# Designing a minibinder against a Streptosporangiaceae methyltransferase

The target was a methyltransferase from Streptosporangiaceae, or possibly one domain of it.

Target sequence: MGHVRLPRHHTGTIDHPLAYEVSAAVWFLGARRAVFTRLAAMVRPRAGDRILDVGCGTGYLTRILSPVAGPAGEVTGLDPSPAMIQYAAARARGNCRYVLGGAQTLPFPDGSFDAVTATLVVHHIPADDRPEALGEMYRVLRPGGRLLVVESRPLAGRLGPTECDLRDVLGSLIVDAGFQVESEGELPYLLYYVRAARP

The starting minibinder, 74 residues long: MRRPSFDDVMRVLWRYWRRYLRRPGRGDPELEALFNEVSEALGEAFARSDGDEISREDFERLRALLERIARRLR

Computed backbone of the complex, before any changes:
Amino acid sequence: MGHVRLPRHHTGTIDHPLAYEVSAAVWFLGARRAVFTRLAAMVRPRAGDRILDVGCGTGYLTRILSPVAGPAGEVTGLDPSPAMIQYAAARARGNCRYVLGGAQTLPFPDGSFDAVTATLVVHHIPADDRPEALGEMYRVLRPGGRLLVVESRPLAGRLGPTECDLRDVLGSLIVDAGFQVESEGELPYLLYYVRAARP
Amino acid sequence: MRRPSFDDVMRVLWRYWRRYLRRPGRGDPELEALFNEVSEALGEAFARSDGDEISREDFERLRALLERIARRLR
């Protein structure tokens, strides 16, 4: 009971992996796997890909990407929360690994990844740091590498965790980092995406 | 009759992937090759679709590969 009164996350979720899992299940009305399978498809993975899941949380998307990259590939989840990484790492098997770190200084060499996802993470990054974070995502992608950023959008100005609306700025942040935007649009469950490539 | 979806394929792939990862000892190269074939086929199907639905042709291809995995996992 006392844990539900812990300090707020940027999104207003409880800073606890199990509570986060429950909150996510409620948010997606039981369609969480179907939604995240679609996000994995939008990454357009290939067998053997090296994929980075920035802001991986409990590792939910990371684990969906795991068999998609196959045994020849690997999926790395990165999150600044020690509690989230501890939870995800305890469940790591096969080609998944998890790294504690912030998006503003990714602990990976240039060109280390074929694809980067950032799902529901950019709004947690202070506005002044977002260009640096996108710049790091650009840096760690090989030329020709792919970026998928997914964020929440507000329901017509209604309150709740979707109050942070990046739709007007996300595209320009991505272009300013050097990416070519390939597509952007809305997804079910109040989500918005930008898909881009490093030229 | 419900249209095939990526979620249908992923549920089965996840089950077999987890079973494979729980096996003790060295990996099985033929089984790993099959998983890589599924990954490649899935990537091609993803490239043809941005939505939840998968073409009947892609679904049948993936299903056949998954059946081969299932037989080798037993």
């Amino acid at each position: 009971m006392g844990h539900v009164r812990l300090p707020r996350h940027h999104t207003g979720t409880i800073d606890h992996p199990l509570a986060y899992e429950v909150s996510a299940a409620v948010w997606f009305l039981g369609a969480r796997r179907a939604v995240f399978t679609r996000l994995a498809a939008m990454v357009r993975p290939r067998a053997g890909d090296r994929i980075l899941d920035v802001g991986c949380g409990t590792g939910y998307l990371t684990r969906i990407l795991s068999p998609v990259a196959g045994p020849a590939g690997e999926v790395t989840g990165l999150d600044p929360s020690p509690a989230m990484i501890q939870y995800a790492a305890a469940r790591a098997r096969g080609n998944c690994r998890y790294v504690l770190g912030g998006a503003q200084t990714l602990p990976f060499p240039d060109g280390s990844f074929d694809a980067v996802t950032a799902t529901l993470v950019v709004h947690h990054i202070p506005a002044d740091d977002r260009p640096e974070a996108l710049g790091e995502m650009y840096r760690v992608l090989r030329p020709g590498g792919r970026l998928l950023v997914v964020e929440s959008r507000p329901l017509a100005g209604r309150l709740g965790p979707t109050e942070c609306d990046l739709r007007d700025v996300l595209g320009s942040l991505i272009v300013d980092a050097g990416f070519q935007v390939e597509s952007e649009g809305e997804l079910p469950y109040l989500l918005y995406y930008v898909r881009a490539a490093r030229p | 009759m419900r249209r095939p979806s990526f979620d249908d394929v992923m549920r089965v792939l996840w089950r077999y992937w987890r079973r494979y990862l729980r096996r003790p000892g060295r990996g099985d190269p033929e089984l790993e090759a099959l998983f890589n074939e599924v990954s490649e086929a899935l990537g091609e199907a993803f490239a043809r679709s941005d939505g939840d639905e998968i073409s009947r042709e892609d679904f049948e291809r993936l299903r056949a590969l998954l059946e081969r995995i299932a037989r080798r996992l037993r």

The site lay mainly on two helical stretches of the target, Arg33 to Met42 and Arg63 to Ala69, bordered by loops carrying Pro45, Ala47, Pro71 and Arg93. It combined nonpolar side chains, accessible backbone and several arginines. The binder faced it with its first two helices.

All structures and binding effects here were computed, not measured, and may be mistaken. Each mutant was built from, and compared with, the best design up to that point, called the baseline.

## 1. Positions 17 and 32

With tyrosine in place of Trp17 and proline in place of Glu32, predicted affinity was far lower. Trp17 had hydrogen-bonded to the target's Ser66 and lain against Pro67 and Pro71, and Glu32 had also touched Pro71. The mutant could not be placed reliably on the target. Tyrosine offers a smaller ring and proline disrupts helices, so either could have been responsible.

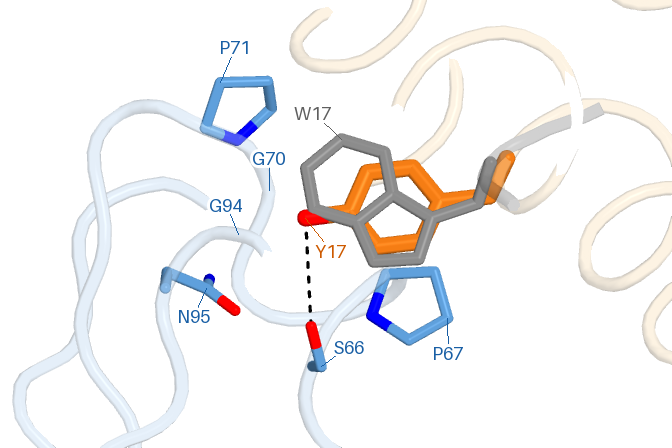
Tyrosine in place of Trp17 near Ser66, Pro67 and Pro71, with the old side chain gray, the new one orange and target residues blue. Only one of the repeated predictions is pictured each time, with dashes for its possible hydrogen bonds; the text follows the consensus of the predictions, so the two can differ.

## 2. Positions 35 and 42

The mutant with lysine in place of Phe35 and histidine in place of Leu42 was predicted to bind much worse. Both original residues, on the second helix, had made nonpolar contacts with the target: Phe35 with Pro71 and Leu42 with Val68. No dependable complex emerged, perhaps because charged or polar groups cover such surfaces poorly.

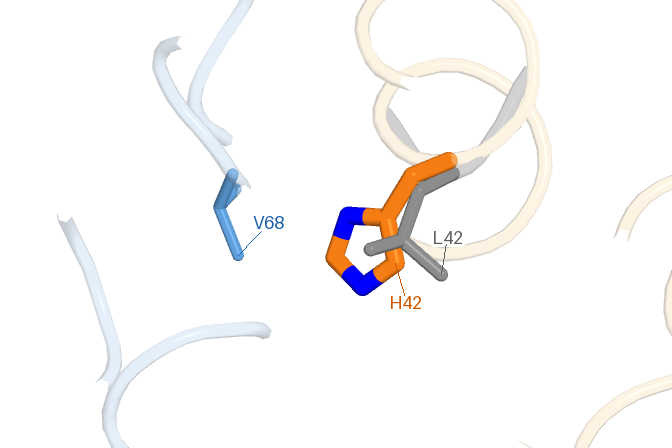
Histidine in place of Leu42, overlaid on the baseline pose beside the target's Val68.

## 3. Positions 6 and 50

Threonine in place of Phe6, together with glutamine in place of Asp50, had a strongly negative predicted effect. Phe6 had only grazed the target's Thr37, and Asp50 its Arg38, yet the mutant's binding position was uncertain. Such faint contacts did not explain the loss.

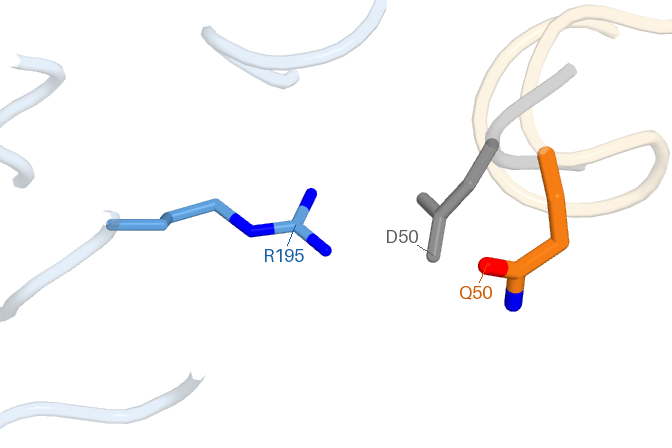
Glutamine in place of Asp50, overlaid on the baseline pose near the target's Arg195.

## 4. Positions 17 and 36

Predicted affinity was much lower with arginine in place of Trp17 and aspartate in place of Asn36. Asn36 had touched the target's Pro71 and hydrogen-bonded to the backbone of Ala72. With no trustworthy model of the new complex, the cause could only be inferred: arginine lacks tryptophan's broad ring for covering prolines, and aspartate cannot donate a hydrogen bond as asparagine can.

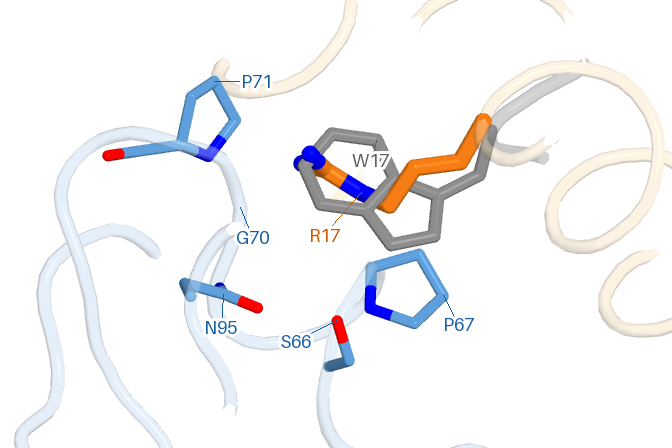
Arginine in place of Trp17, overlaid on the baseline pose near the target's Ser66, Pro67 and Pro71.

## 5. Positions 14 and 21

With glutamine in place of Trp14 and serine in place of Leu21, predicted affinity was far higher. Trp14, on the first helix, had rested against the target's Arg33 and Arg63, whereas Gln14 hydrogen-bonded to the backbone of Arg63 and packed against Ile64. In the loop, Leu21 had touched the target's Arg93 and Gly94; Ser21 kept the Arg93 contact and added a hydrogen bond to the Gly94 backbone. The binder's Trp17 also reached the target's Asn95.

Smaller polar side chains seemed to suit these patches of accessible backbone, although the benefit could not be divided between them. Both changes entered the baseline.

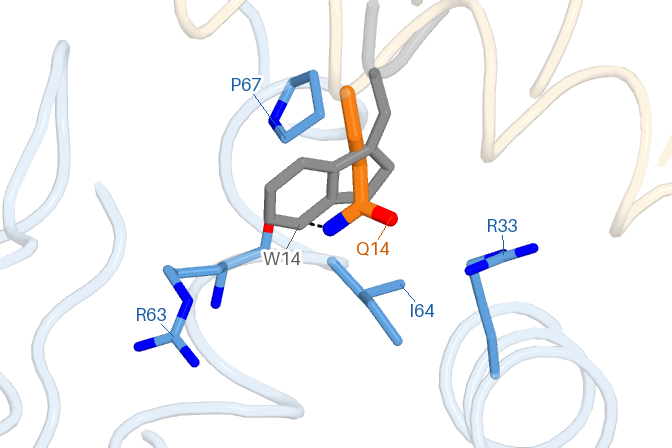
Glutamine in place of Trp14, with the target's Arg33, Arg63, Ile64 and Pro67.

## 6. Positions 17 and 21

Threonine in place of Trp17 and tryptophan in place of Ser21 gave a mutant predicted to bind far worse. Its position on the target was unresolved. Threonine was probably too short to span the target's Ser66, Pro67 and Pro71 as Trp17 had, while a large ring at 21 may have crowded the target loop at Arg93 and Gly94.

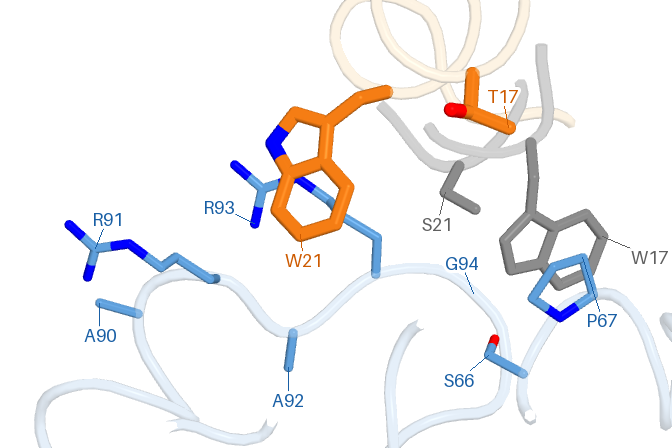
Threonine in place of Trp17 and tryptophan in place of Ser21, overlaid on the baseline pose near the target's Ser66, Pro67, Arg93 and Gly94.

## 7. Positions 7 and 21

The predicted effect of phenylalanine in place of Asp7 and threonine in place of Ser21 was sharply negative. Asp7 had formed a salt bridge with the target's Arg33, which phenylalanine cannot do. Threonine retains the hydroxyl of serine, but its branch might have disturbed the fit against the target's Gly94. No convincing complex was available to distinguish these explanations.

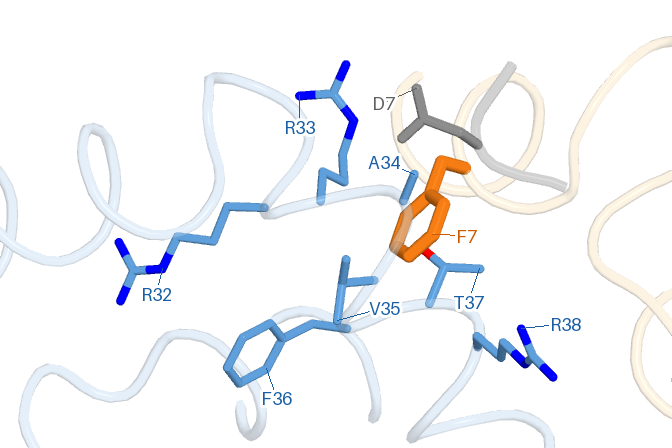
Phenylalanine in place of Asp7, overlaid on the baseline pose near the target's Arg33, Ala34 and Thr37.

## 8. Positions 13 and 52

Phenylalanine in place of Leu13, paired with threonine in place of Asp52, left predicted affinity much lower. Phe13 packed against the target's Pro67 just as leucine had, and Thr52, like aspartate, only brushed the target's Arg38. A negative charge near that arginine was gone, but the contacts themselves gave no clear explanation.

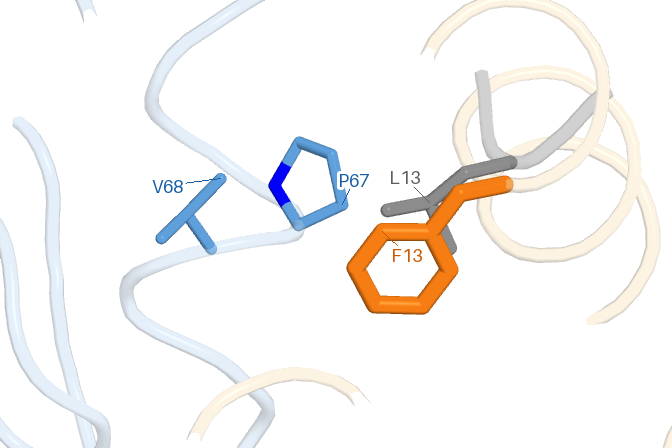
Phenylalanine in place of Leu13, beside the target's Pro67 and Val68.

## 9. Positions 13 and 39

A mutant carrying methionine in place of Leu13 and arginine in place of Ser39 was predicted to bind far worse. Leu13 had covered the target's Pro67. Ser39, on the second helix, had sat against the target's Ala47 and hydrogen-bonded to the backbone of Pro67 and Val68. The mutant found no reliable binding arrangement, plausibly because a space that suits serine leaves little room for arginine.

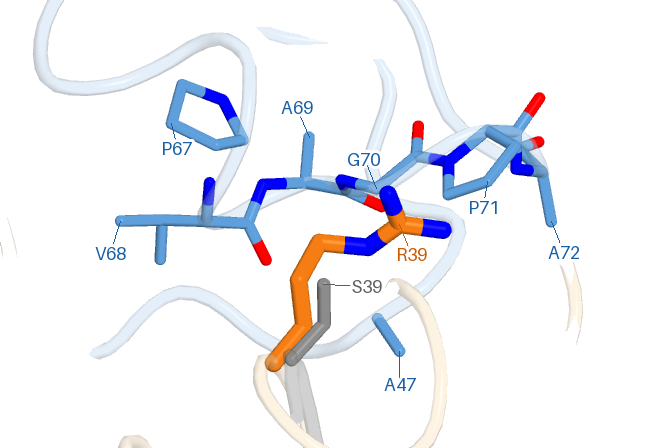
Arginine in place of Ser39, overlaid on the baseline pose near the target's Ala47, Pro67 and Val68.

## 10. Positions 32 and 39

For methionine in place of Glu32 and phenylalanine in place of Ser39, the predicted effect was strongly negative. Glu32 had touched the target's Pro71, and the new contacts could not be established. Phenylalanine is bulky and has no hydroxyl to offer the target backbone, which again suggested a poor fit at 39.

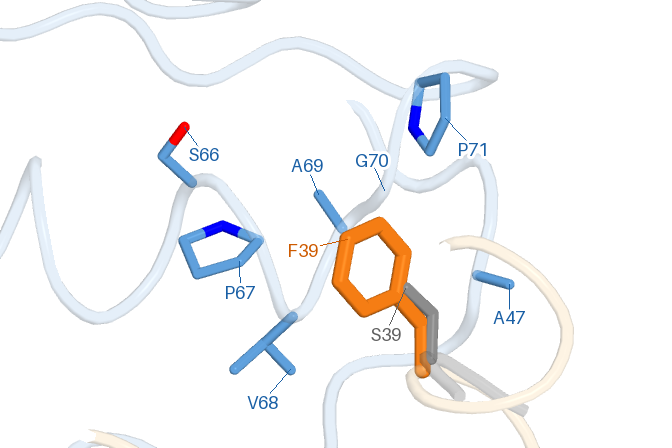
Phenylalanine in place of Ser39, overlaid on the baseline pose near the target's Ala47, Pro67, Val68 and Gly70.

## 11. Positions 36 and 39

Glutamine in place of Asn36 and arginine in place of Ser39 resulted in far lower predicted affinity. The modelled complex was too uncertain to interpret. Glutamine's extra length may have displaced the amide that had bonded to the target's Ala72 backbone. Still, enlarging Ser39 had now accompanied a large loss with several different partners, making it the likelier cause.

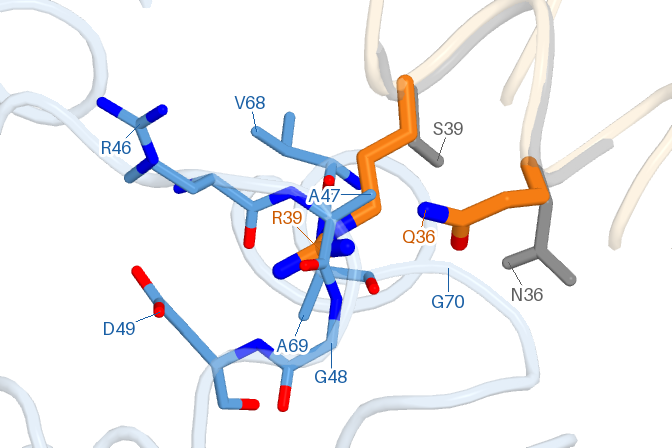
Glutamine in place of Asn36 and arginine in place of Ser39, overlaid on the baseline pose near the target's Ala47, Val68 and Gly70.

## 12. Positions 10 and 43

With tryptophan in place of Met10 and valine in place of Gly43, the binder was predicted to bind much worse. Trp10 kept methionine's contacts with the target's Thr37, Ile64 and Val68, reached Ala40 and Ala41, and hydrogen-bonded to the Ile64 backbone. Val43 packed against the target's Pro45, which glycine had hardly touched.

Elsewhere, however, the binder's Ser21, Phe35 and Ser39 lost their respective links to the target's Gly94, Pro71 and Ala47. The added bulk may have shifted the binder, buying local contacts at the expense of the overall fit.

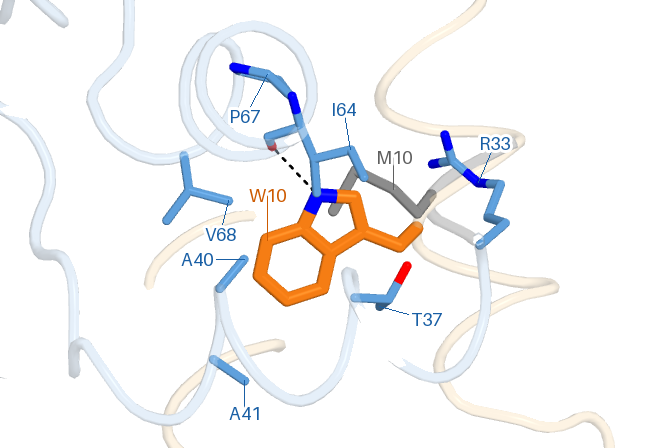
Tryptophan in place of Met10, with the target's Thr37, Ala40, Ala41, Ile64 and Val68.

## 13. Positions 6 and 13

Predicted affinity was far lower for arginine in place of Phe6 and methionine in place of Leu13, and no credible complex was obtained. Phe6 had scarcely met the target's Thr37, so it may instead have supported the binder's own fold. Flexible methionine might also have fitted the target's Pro67 less well than leucine.

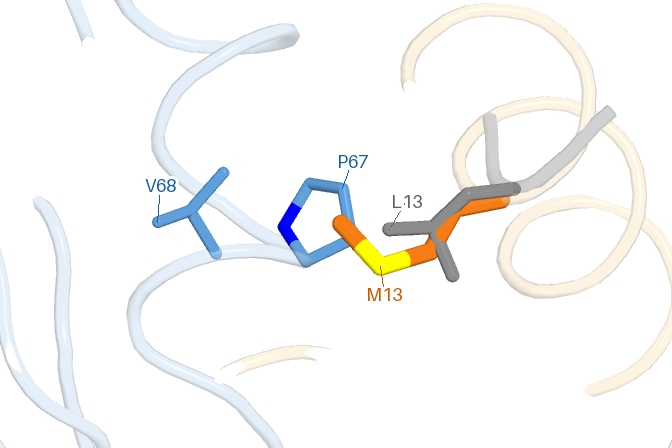
Methionine in place of Leu13, overlaid on the baseline pose beside the target's Pro67 and Val68.

## 14. Positions 11 and 21

The predicted effect of alanine in place of Arg11 and aspartate in place of Ser21 was positive. Arg11 had pressed against the target's Arg33, bringing like charges together, whereas Ala11 hardly reached it. Asp21 made no lasting target contact, but the binder's Arg22 no longer lay against the target's Arg93. The binder's Asp50 gained a salt bridge with the target's Arg44, and Asp7 a hydrogen bond to the target's Ala34 backbone.

Both changes made the binder less positive beside an arginine-rich surface, so reduced repulsion was a reasonable inference. Both were carried into the baseline.

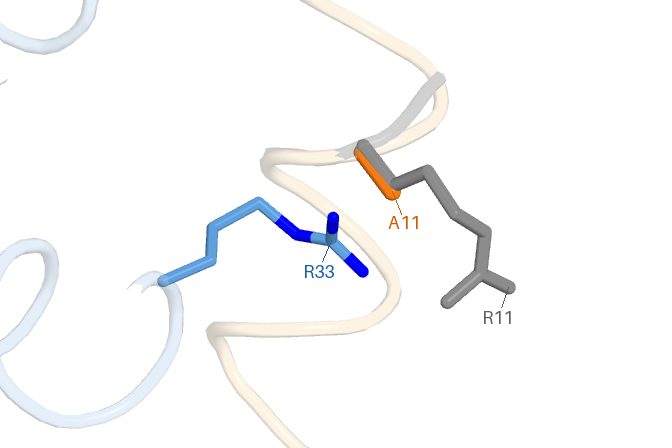
Alanine in place of Arg11, beside the target's Arg33.

## 15. Positions 11 and 14

Arginine in place of Ala11, with phenylalanine in place of Gln14, was predicted to bind far worse. Arg11 again met the positive charge of the target's Arg33. Phe14 packed against the target's Arg33, Ile64 and Pro67 but lost glutamine's hydrogen bond to the Arg63 backbone. The salt bridge from the binder's Asp50 to the target's Arg44 also disappeared. Renewed repulsion and lost hydrogen bonding could each have contributed.

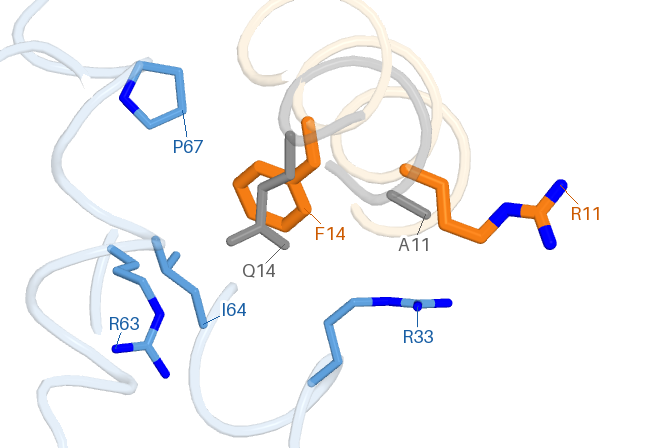
Arginine in place of Ala11 and phenylalanine in place of Gln14, with the target's Arg33, Arg63, Ile64 and Pro67.

## What this target asked of a binder

The best design overall was mutant 14, with alanine in place of Arg11, glutamine in place of Trp14 and aspartate in place of Leu21. Its modelled interface was confident, and it was predicted to bind far better than the starting design.

Final sequence: MRRPSFDDVMAVLQRYWRRYDRRPGRGDPELEALFNEVSEALGEAFARSDGDEISREDFERLRALLERIARRLR

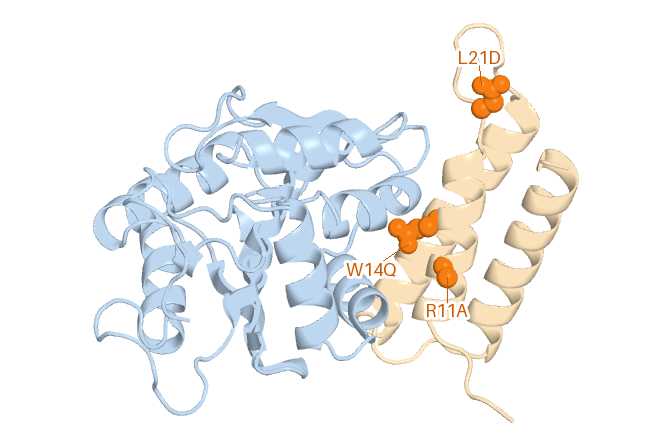
The final complex, with the target pale blue, the binder pale orange and side chains that differ from the start as orange spheres.

Because changes always came in pairs, preferences at single positions remained inferences. The predictions favored a nonpolar centre on the binder: Met10 against the target's Thr37 and Ile64, Leu13 against Pro67, Trp17 across Ser66, Pro67 and Pro71, and Phe35 against Pro71. The binder's Phe46, never varied, covered the target's Ala41, Pro45 and Val68.

Around that centre, they favored polar groups sized to reach the target backbone, namely glutamine at 14 and a compact serine at 39. Acidic residues at 7 and 50 paired with the target's Arg33, Arg44 and Arg195. Alanine suited position 11, and serine or aspartate suited 21.

The predictions argued against positive charge facing the target's Arg33, aromatic rings at 14, extra bulk at 10, 39 or 43, and replacing Trp17 or the nonpolar Phe6, Leu13, Phe35 and Leu42.